Nanobody mutations against a ribosomal protein eL8/eL30/eS12/Gadd45 domain-containing protein

The target is the ribosomal protein eL8/eL30/eS12/Gadd45 domain-containing protein of an unclassified Candidatus Epulonipiscium.

Target sequence: MNKIYQLLSLSQKGRNLISGEFAAKQAVLDNKAFLVIVSKEASENTKKLFRDKCNYRNISIRIWGESSLLGKCLGKDYRVVIALTNEKLATKILSMIDEHEPIPGQSLIEK

Starting nanobody, numbered sequentially like the target: QVQLVETGGGLVQPGGSLRLSCTASGYTFNLSYMNWVRQAPGKGLEWLSGIYSDGTRPYYVDSVKGRFTISRDNAKNTLYLQMNSLQPDDTAVYFCAALQILFTPSGVKIYWGQGTQVTVSS

Predicted complex (target, then binder):
Amino acid sequence: MNKIYQLLSLSQKGRNLISGEFAAKQAVLDNKAFLVIVSKEASENTKKLFRDKCNYRNISIRIWGESSLLGKCLGKDYRVVIALTNEKLATKILSMIDEHEPIPGQSLIEK
Amino acid sequence: QVQLVETGGGLVQPGGSLRLSCTASGYTFNLSYMNWVRQAPGKGLEWLSGIYSDGTRPYYVDSVKGRFTISRDNAKNTLYLQMNSLQPDDTAVYFCAALQILFTPSGVKIYWGQGTQVTVSS
């Protein structure tokens, strides 16, 4: 959990992350995003908007993190939506978010 | 579009080894969970192994644990299955499958390769 915020902070320092709802939406529409993170505290409208846009474009999205902590690790007060624009960092962060989920492949693939 | 191509199948004697490769083309391979699945003659699909998008946390069915090793090289967009101590009942068409989990539970997409034949016979 703390490691995920550390990687997000490093992603910001390396200019591999876009944050804020408008800027992140534009990154999605421009196919620059590899992973979108929407805060658990985001409105249902915001969650739906990004889920729909990402699904259409085959971009992974996760509802994760608290808006205050997302802001803090990026040097901001508050952040609701983040777009990762570097594939290697997005892959690592995604794996860490999913670390406590079982791999769903067996049941999905055999059906 | 996403394409998955398996190579490395063939004929091998019992106790032998093969290494399968699955090369992906298209976007987002590195964000997919990758799987190996086989289909023996006259049987359904059998999931064998899976691996997380970053190459960590390999999982296996009991029947192949200790004999098969899954790995991936995200720089080459390639998935591997090292198969050792092969037996005649390992004879099957082997498929790679990419599982893209955009969001849970309903945002799942599955991409399949064409398969490669593995035959274990004297």
């Amino acid at each position: 959990m703390n490691k995920i915020y550390q990687l997000l902070s490093l992603s910001q320092k390396g200019r591999n992350l876009i944050s804020g709802e408008f800027a992140a939406k534009q990154a999605v529409l421009d196919n620059k995003a590899f992973l979108v993170i929407v805060s658990k505290e985001a409105s249902e409208n915001t969650k739906k908007l990004f889920r729909d846009k990402c699904n259409y474009r085959n971009i992974s999205i996760r509802i994760w993190g608290e808006s205050s902590l997302l802001g803090k690790c990026l040097g901001k007060d508050y952040r609701v939506v983040i777009a990762l624009t570097n594939e290697k960092l997005a892959t690592k962060i995604l794996s860490m978010i999913d670390e406590h989920e079982p791999i769903p492949g067996q049941s999905l693939i055999e059906k | 579009q996403v394409q998955l191509v398996e190579t490395g199948g063939g004929l091998v004697q019992p106790g032998g080894s093969l290494r399968l490769s699955c090369t992906a083309s298209g976007y987002t391979f590195n964000l997919s969970y990758m799987n190996w699945v086989r289909q023996a003659p006259g049987k359904g699909l059998e999931w064998l192994s899976g691996i997380y998008s970053d190459g960590t946390r390999p999982y296996y069915v009991d029947s192949v644990k200790g004999r098969f090793t899954i790995s991936r090289d995200n720089a080459k967009n390639t998935l591997y299955l090292q198969m050792n101590s092969l037996q005649p009942d390992d004879t099957a068409v082997y498929f790679c499958a990419a599982l893209q989990i955009l969001f849970t539970p309903s945002g799942v997409k599955i991409y399949w390769g064409q398969g490669t034949q593995v035959t274990v016979s004297s």

Nothing here is measured: structures and binding effects alike are computational predictions.

Q: Binder Ser53, in CDR2, only grazes target Thr91, Leu94 and Ser95. Would p.Ser53Leu disrupt binding?

A: No, it is predicted to enhance binding. Leu53 rests against target Leu94, and this hydrophobic pairing probably outweighs the loss of some CDR1 contacts. The variant becomes the working design.

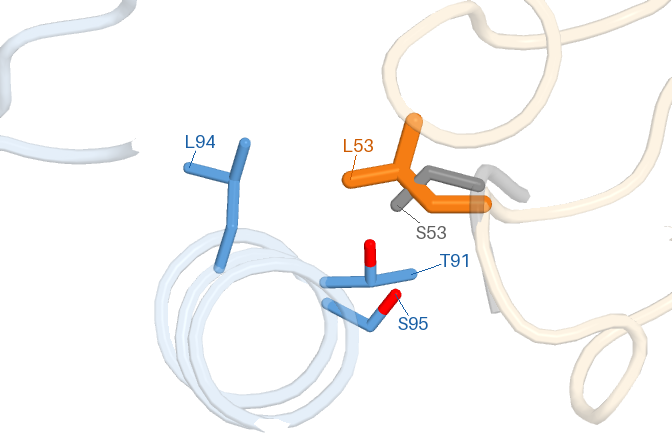
The p.Ser53Leu site beside target Thr91, Leu94 and Ser95, with the old side chain gray, the new orange and target residues blue. Dashes in these pictures mark polar contacts in a single prediction; only those that persist from model to model count as bonds in the text.

Q: Binder Asn30, in CDR1, hydrogen-bonds to target Glu87, while Asp54, in CDR2, brushes target Thr91 and Ser95. What does p.Asn30Ser with p.Asp54Glu do to affinity?

A: It raises predicted affinity greatly, and both mutations stay. Ser30 hydrogen-bonds to target Glu87 and Thr91, while Glu54 meets target Lys92 and bonds to Ser95. A better polar fit along this helix may explain the gain, though neither mutation is tested alone.

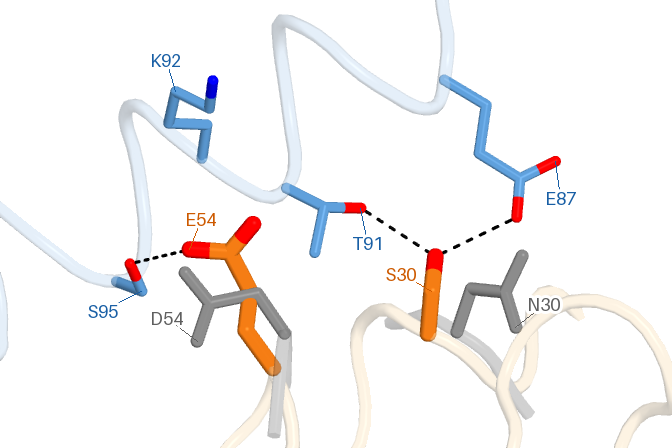
Mutations p.Asn30Ser and p.Asp54Glu with target Glu87, Thr91, Lys92 and Ser95.

Q: Binder Leu102, in CDR3, lies against target Asn55, Asn58 and Ile59, its backbone bonding to Ile61 and Arg62. Glu54 touches target Lys92 and Ser95. Is p.Glu54Asp with p.Leu102Phe likely to gain or lose affinity?

A: A large loss is predicted, so neither is kept. Asp54 leaves target Lys92, and Phe102 retains the backbone bonds but leaves target Asn55. The ring may fit poorly, although the two effects cannot be separated.

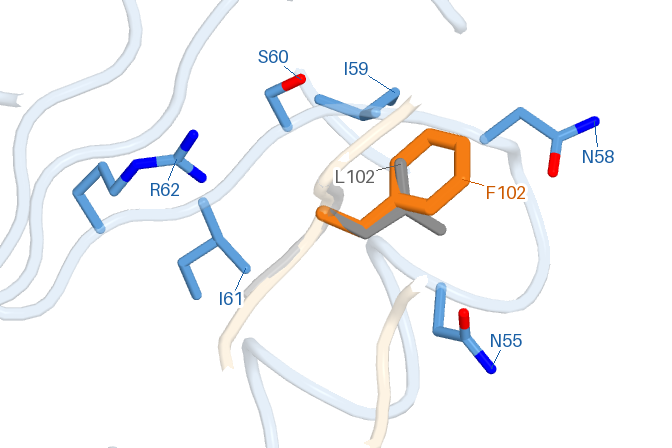
Mutation p.Leu102Phe with target Asn55 and Asn58 through Arg62.

Q: Binder Tyr52, in CDR2, bonds to the target's Glu101 backbone and contacts Ile103 and Pro104. Leu102 adjoins target Asn55, Asn58 and Ile59. Would p.Tyr52Asn with p.Leu102Ile disrupt binding?

A: No, modelled binding improves, and both join the working design. Ile102 keeps leucine's contacts and adds target Cys54, perhaps because its branching fits better. Asn52 scarcely reaches target Ile103, so its contacts offer no reason for a gain.

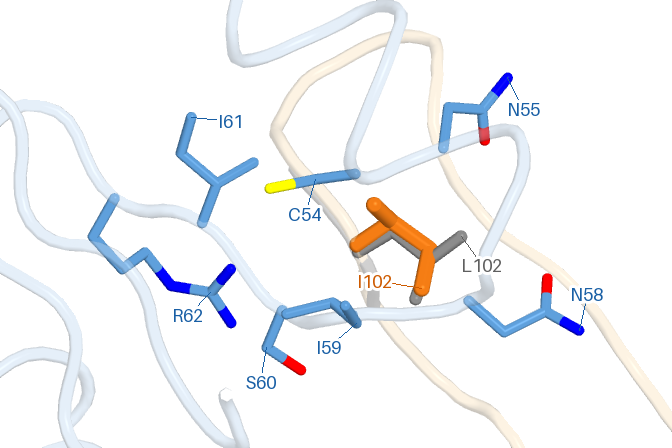
Mutation p.Leu102Ile with target Cys54, Asn55, Asn58 and Ile59.

Q: Binder Leu31, in CDR1, contacts target Phe34 and Thr91, while Asn52 skims target Ile103. What does p.Leu31Trp with p.Asn52Tyr do to affinity?

A: It lowers computed affinity sharply, and both are dropped. Tyr52 gains packing and bonds to the target backbone, but Trp31 keeps only target Phe34, and nearby binder Thr28 and Ser30 lose packing. The bulky indole plausibly displaces CDR1.

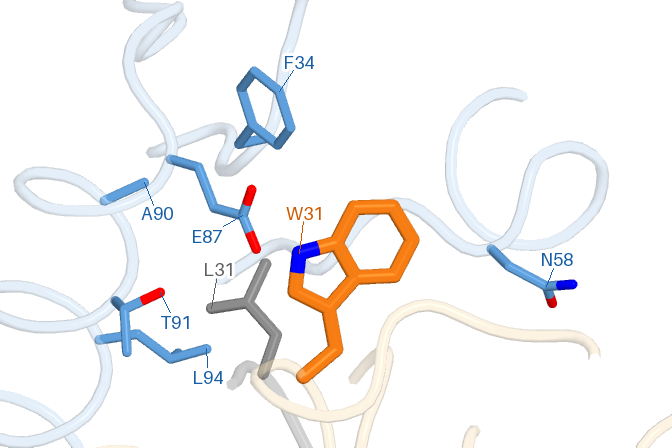
Mutation p.Leu31Trp with target Phe34, Ala90, Thr91 and Leu94.

Q: Binder Ala98, in CDR3, has no lasting target contact, whereas Ile102 touches target Cys54, Asn55, Asn58 and Ile59. Is p.Ala98Arg with p.Ile102Leu likely to gain or lose affinity?

A: It is expected to lose affinity and is set aside. Arg98 bonds to target Asn58, but Leu102 holds only target Asn55, losing the backbone bonds to Ile61 and Arg62. Leucine supports those bonds in earlier steps, so the long arginine may be shifting the pose.

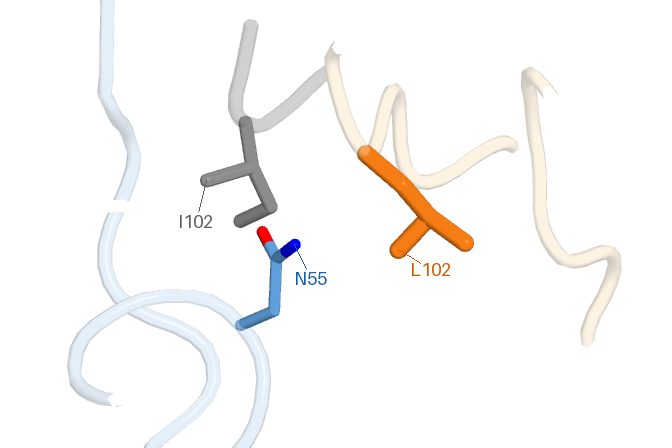
Mutation p.Ile102Leu by target Asn55, with the old binder overlaid on the new pose.

Q: Binder Glu54 contacts target Lys92 and Ser95, and Ile102's partners include target Cys54 and Asn55. Would p.Glu54Asp with p.Ile102Phe disrupt binding?

A: Yes, severe disruption is predicted, and the working design stands. Asp54 forms a salt bridge with target Lys92, yet Phe102 loses target Cys54 and Asn55, and other CDR3 hydrogen bonds disappear. Again, a ring seems ill suited to this position.

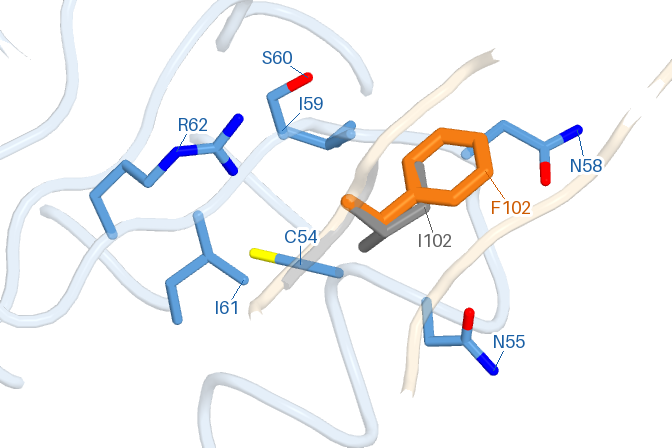
Mutation p.Ile102Phe with target Cys54, Asn55, Asn58 and Ile59.

Q: Binder Tyr33, in CDR1, hydrogen-bonds to target Asp98 and leans on Ile103. What does p.Tyr33Phe do to affinity?

A: It lowers predicted affinity greatly, so tyrosine stays. The variant cannot be placed reliably on the target, leaving its contacts unknown. Only the hydroxyl is removed, which suggests that this group helps seat the binder.

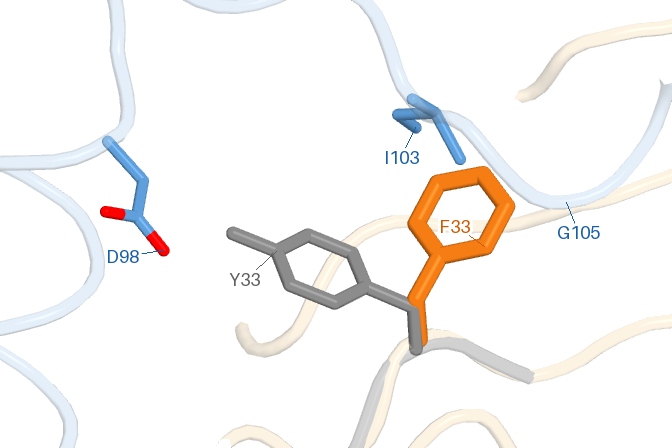
Variant p.Tyr33Phe overlaid on the earlier pose, with target Asp98, Ile103 and Gly105.

Q: Binder Leu31 touches target Phe34 and Thr91, and Leu53 touches target Leu94 and Ser95. Is p.Leu31Phe with p.Leu53Tyr likely to gain or lose affinity?

A: A heavy loss is expected, and both leucines remain. The rings each add contacts, but Tyr53 bonds to target Asp98 while binder Tyr33 loses that bond, and CDR3 sheds contacts. The extra bulk may unsettle the wider interface.

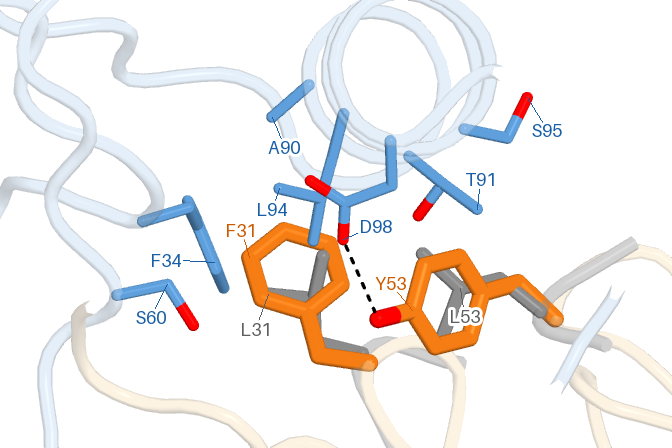
Mutations p.Leu31Phe and p.Leu53Tyr with target Phe34, Leu94 and Asp98.

Q: In the binder's CDR2, Ile51 makes no persistent contact and Tyr59 rests on target Ile103. Would p.Ile51Met with p.Tyr59Trp disrupt binding?

A: No, modelled binding looks undisturbed, but without a gain neither is adopted. Trp59 still meets target Ile103, which Met51 only brushes. One aromatic ring apparently substitutes for the other.

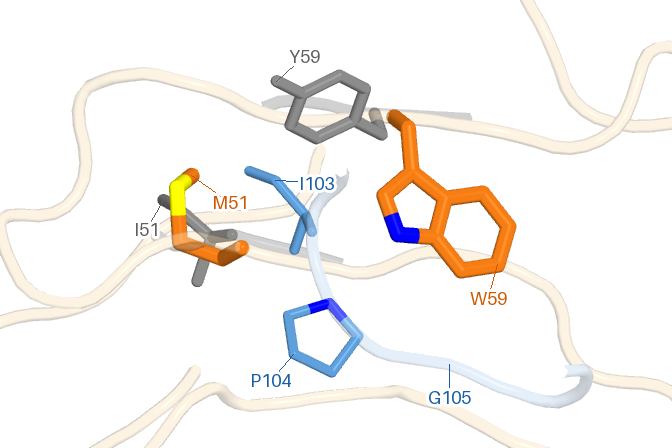
Mutations p.Ile51Met and p.Tyr59Trp with target Ile103, Pro104 and Gly105.

Q: Binder Glu54 contacts target Lys92 and Ser95, while Pro58, in CDR2, has no steady target partner. What does p.Glu54Asp with p.Pro58Ile do to affinity?

A: It raises computed affinity, and both carry forward. Asp54 keeps the bond to target Ser95, and Ile58 hardly reaches target Ile103. Elsewhere, framework Val37 and Leu45 gain contact with target Leu108 and Ile109, respectively, so replacing proline may let the binder settle differently. This step also points to Phe102 as the likelier cause of the earlier losses involving Asp54.

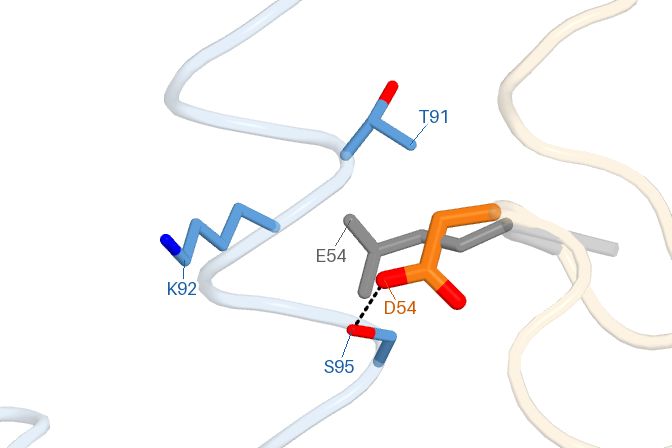
Mutation p.Glu54Asp with target Thr91, Lys92 and Ser95.

Q: Binder Ser30 bonds to target Glu87 and Thr91, and Tyr111, in CDR3, grazes target Asn58. Is p.Ser30Tyr with p.Tyr111Asn likely to gain or lose affinity?

A: It is predicted to lose a great deal and is discarded. Tyr30 lies against target Glu87 and Lys88 without serine's hydrogen bonds, and Asn111 makes no lasting contact. Losing those bonds probably contributes.

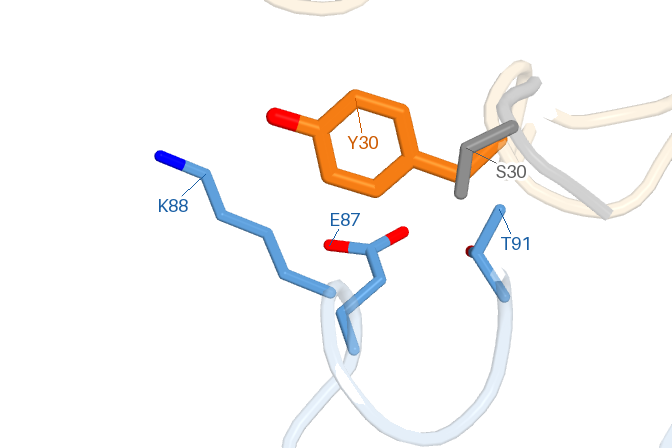
Mutation p.Ser30Tyr with target Glu87, Lys88 and Thr91.

Q: Binder Ser30 bridges target Glu87 and Thr91, while Ile58 skims target Ile103. Would p.Ser30Arg with p.Ile58Tyr disrupt binding?

A: Yes, predicted binding weakens, so neither stays. Arg30 forms a salt bridge with target Glu87 but no hydrogen bond to Thr91, and Tyr58 remains peripheral. The charge pair seemingly cannot offset that missing bond and the loss of framework contacts with target Leu108 and Ile109.

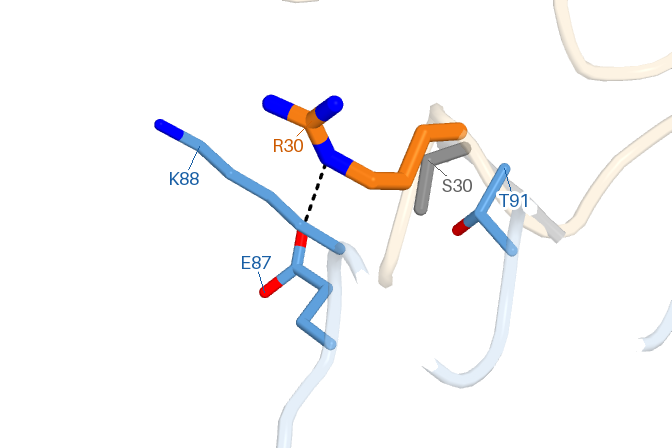
Mutation p.Ser30Arg with target Glu87, Lys88 and Thr91.

Q: Binder Leu31 contacts target Phe34 and Thr91, and Tyr33 now sits against target Ile103 and Pro104. What does p.Leu31Val with p.Tyr33Phe do to affinity?

A: It lowers modelled affinity steeply, and both are rejected. No trustworthy pose emerges, as with p.Tyr33Phe alone, so valine's effect is unclear. Tyr33 no longer bonds to target Asp98 in the working design, so that bond cannot fully explain the preference for tyrosine.

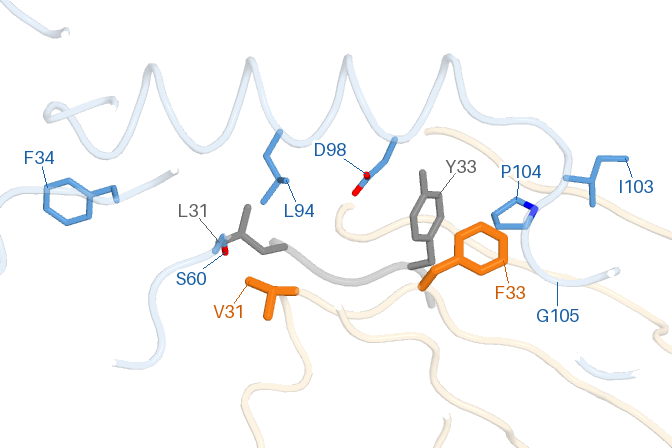
Mutations p.Leu31Val and p.Tyr33Phe with target Phe34, Asp98, Ile103 and Pro104.

Q: Binder Leu99, in CDR3, spans target Pro104 and Leu108, while Leu31 meets target Phe34 and Thr91. Is p.Leu31Tyr with p.Leu99Val likely to gain or lose affinity?

A: A large loss is computed, leaving the working design unchanged. Tyr31 bonds to the target's Phe34 backbone but leaves Thr91, and Val99 misses target Leu108. One side chain may be too large and the other too short.

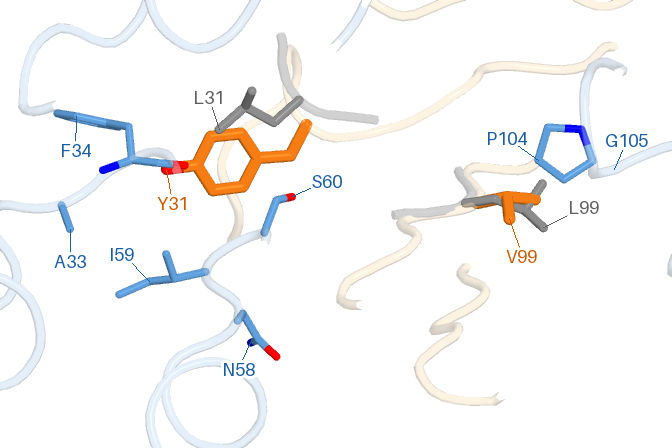
Mutations p.Leu31Tyr and p.Leu99Val with target Phe34 and Pro104.

Q: Binder Ser30 hydrogen-bonds to target Glu87 and Thr91, and Ile58 lightly touches target Ile103. Would p.Ser30Met with p.Ile58Lys disrupt binding?

A: Yes, binding is predicted to suffer badly, and neither is retained. Met30 covers target Glu87, Lys88 and Thr91 without hydrogen bonds, and Lys58 finds no stable partner. The missing bonds and reduced framework packing probably both matter.

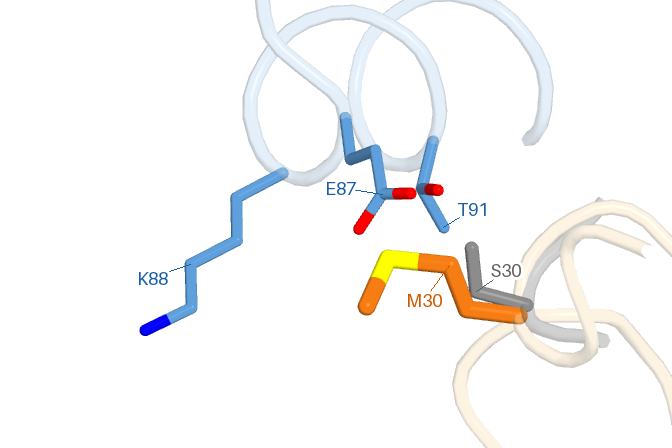
Mutation p.Ser30Met with target Glu87, Lys88 and Thr91.

The best design overall carries p.Asn30Ser, p.Tyr52Asn, p.Ser53Leu, p.Pro58Ile and p.Leu102Ile, with position 54 back at aspartate. Its interface is confidently modelled, and it is predicted to bind far better than the start.

Final sequence: QVQLVETGGGLVQPGGSLRLSCTASGYTFSLSYMNWVRQAPGKGLEWLSGINLDGTRIYYVDSVKGRFTISRDNAKNTLYLQMNSLQPDDTAVYFCAALQIIFTPSGVKIYWGQGTQVTVSS

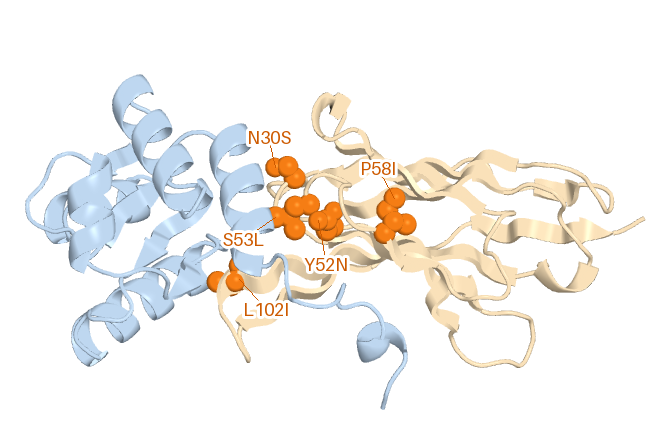
The final complex, with the target pale blue, the binder pale orange and side chains differing from the start as orange spheres.

For this target, the predictions favor a small hydrogen-bonding serine at binder position 30, facing target Glu87 and Thr91, and leucines at 31 and 53 against target Phe34 and Leu94. They favor tyrosine at 33 and an aliphatic residue such as isoleucine at 102, its backbone bonded to target Ile61 and Arg62. Binder Leu99 and hydrophobic framework residues cover the target's Pro104 to Ile109 stretch. Either acidic residue at 54 can bond to target Ser95, while binder Asn52 and Ile58 have support only from paired mutations.

The clearest thing to avoid is removing the hydroxyl of binder Tyr33. On the evidence of paired mutations, the predictions also disfavor large side chains at binder position 30, aromatic rings at 31 or 102, and arginine at 98, even where they add contacts.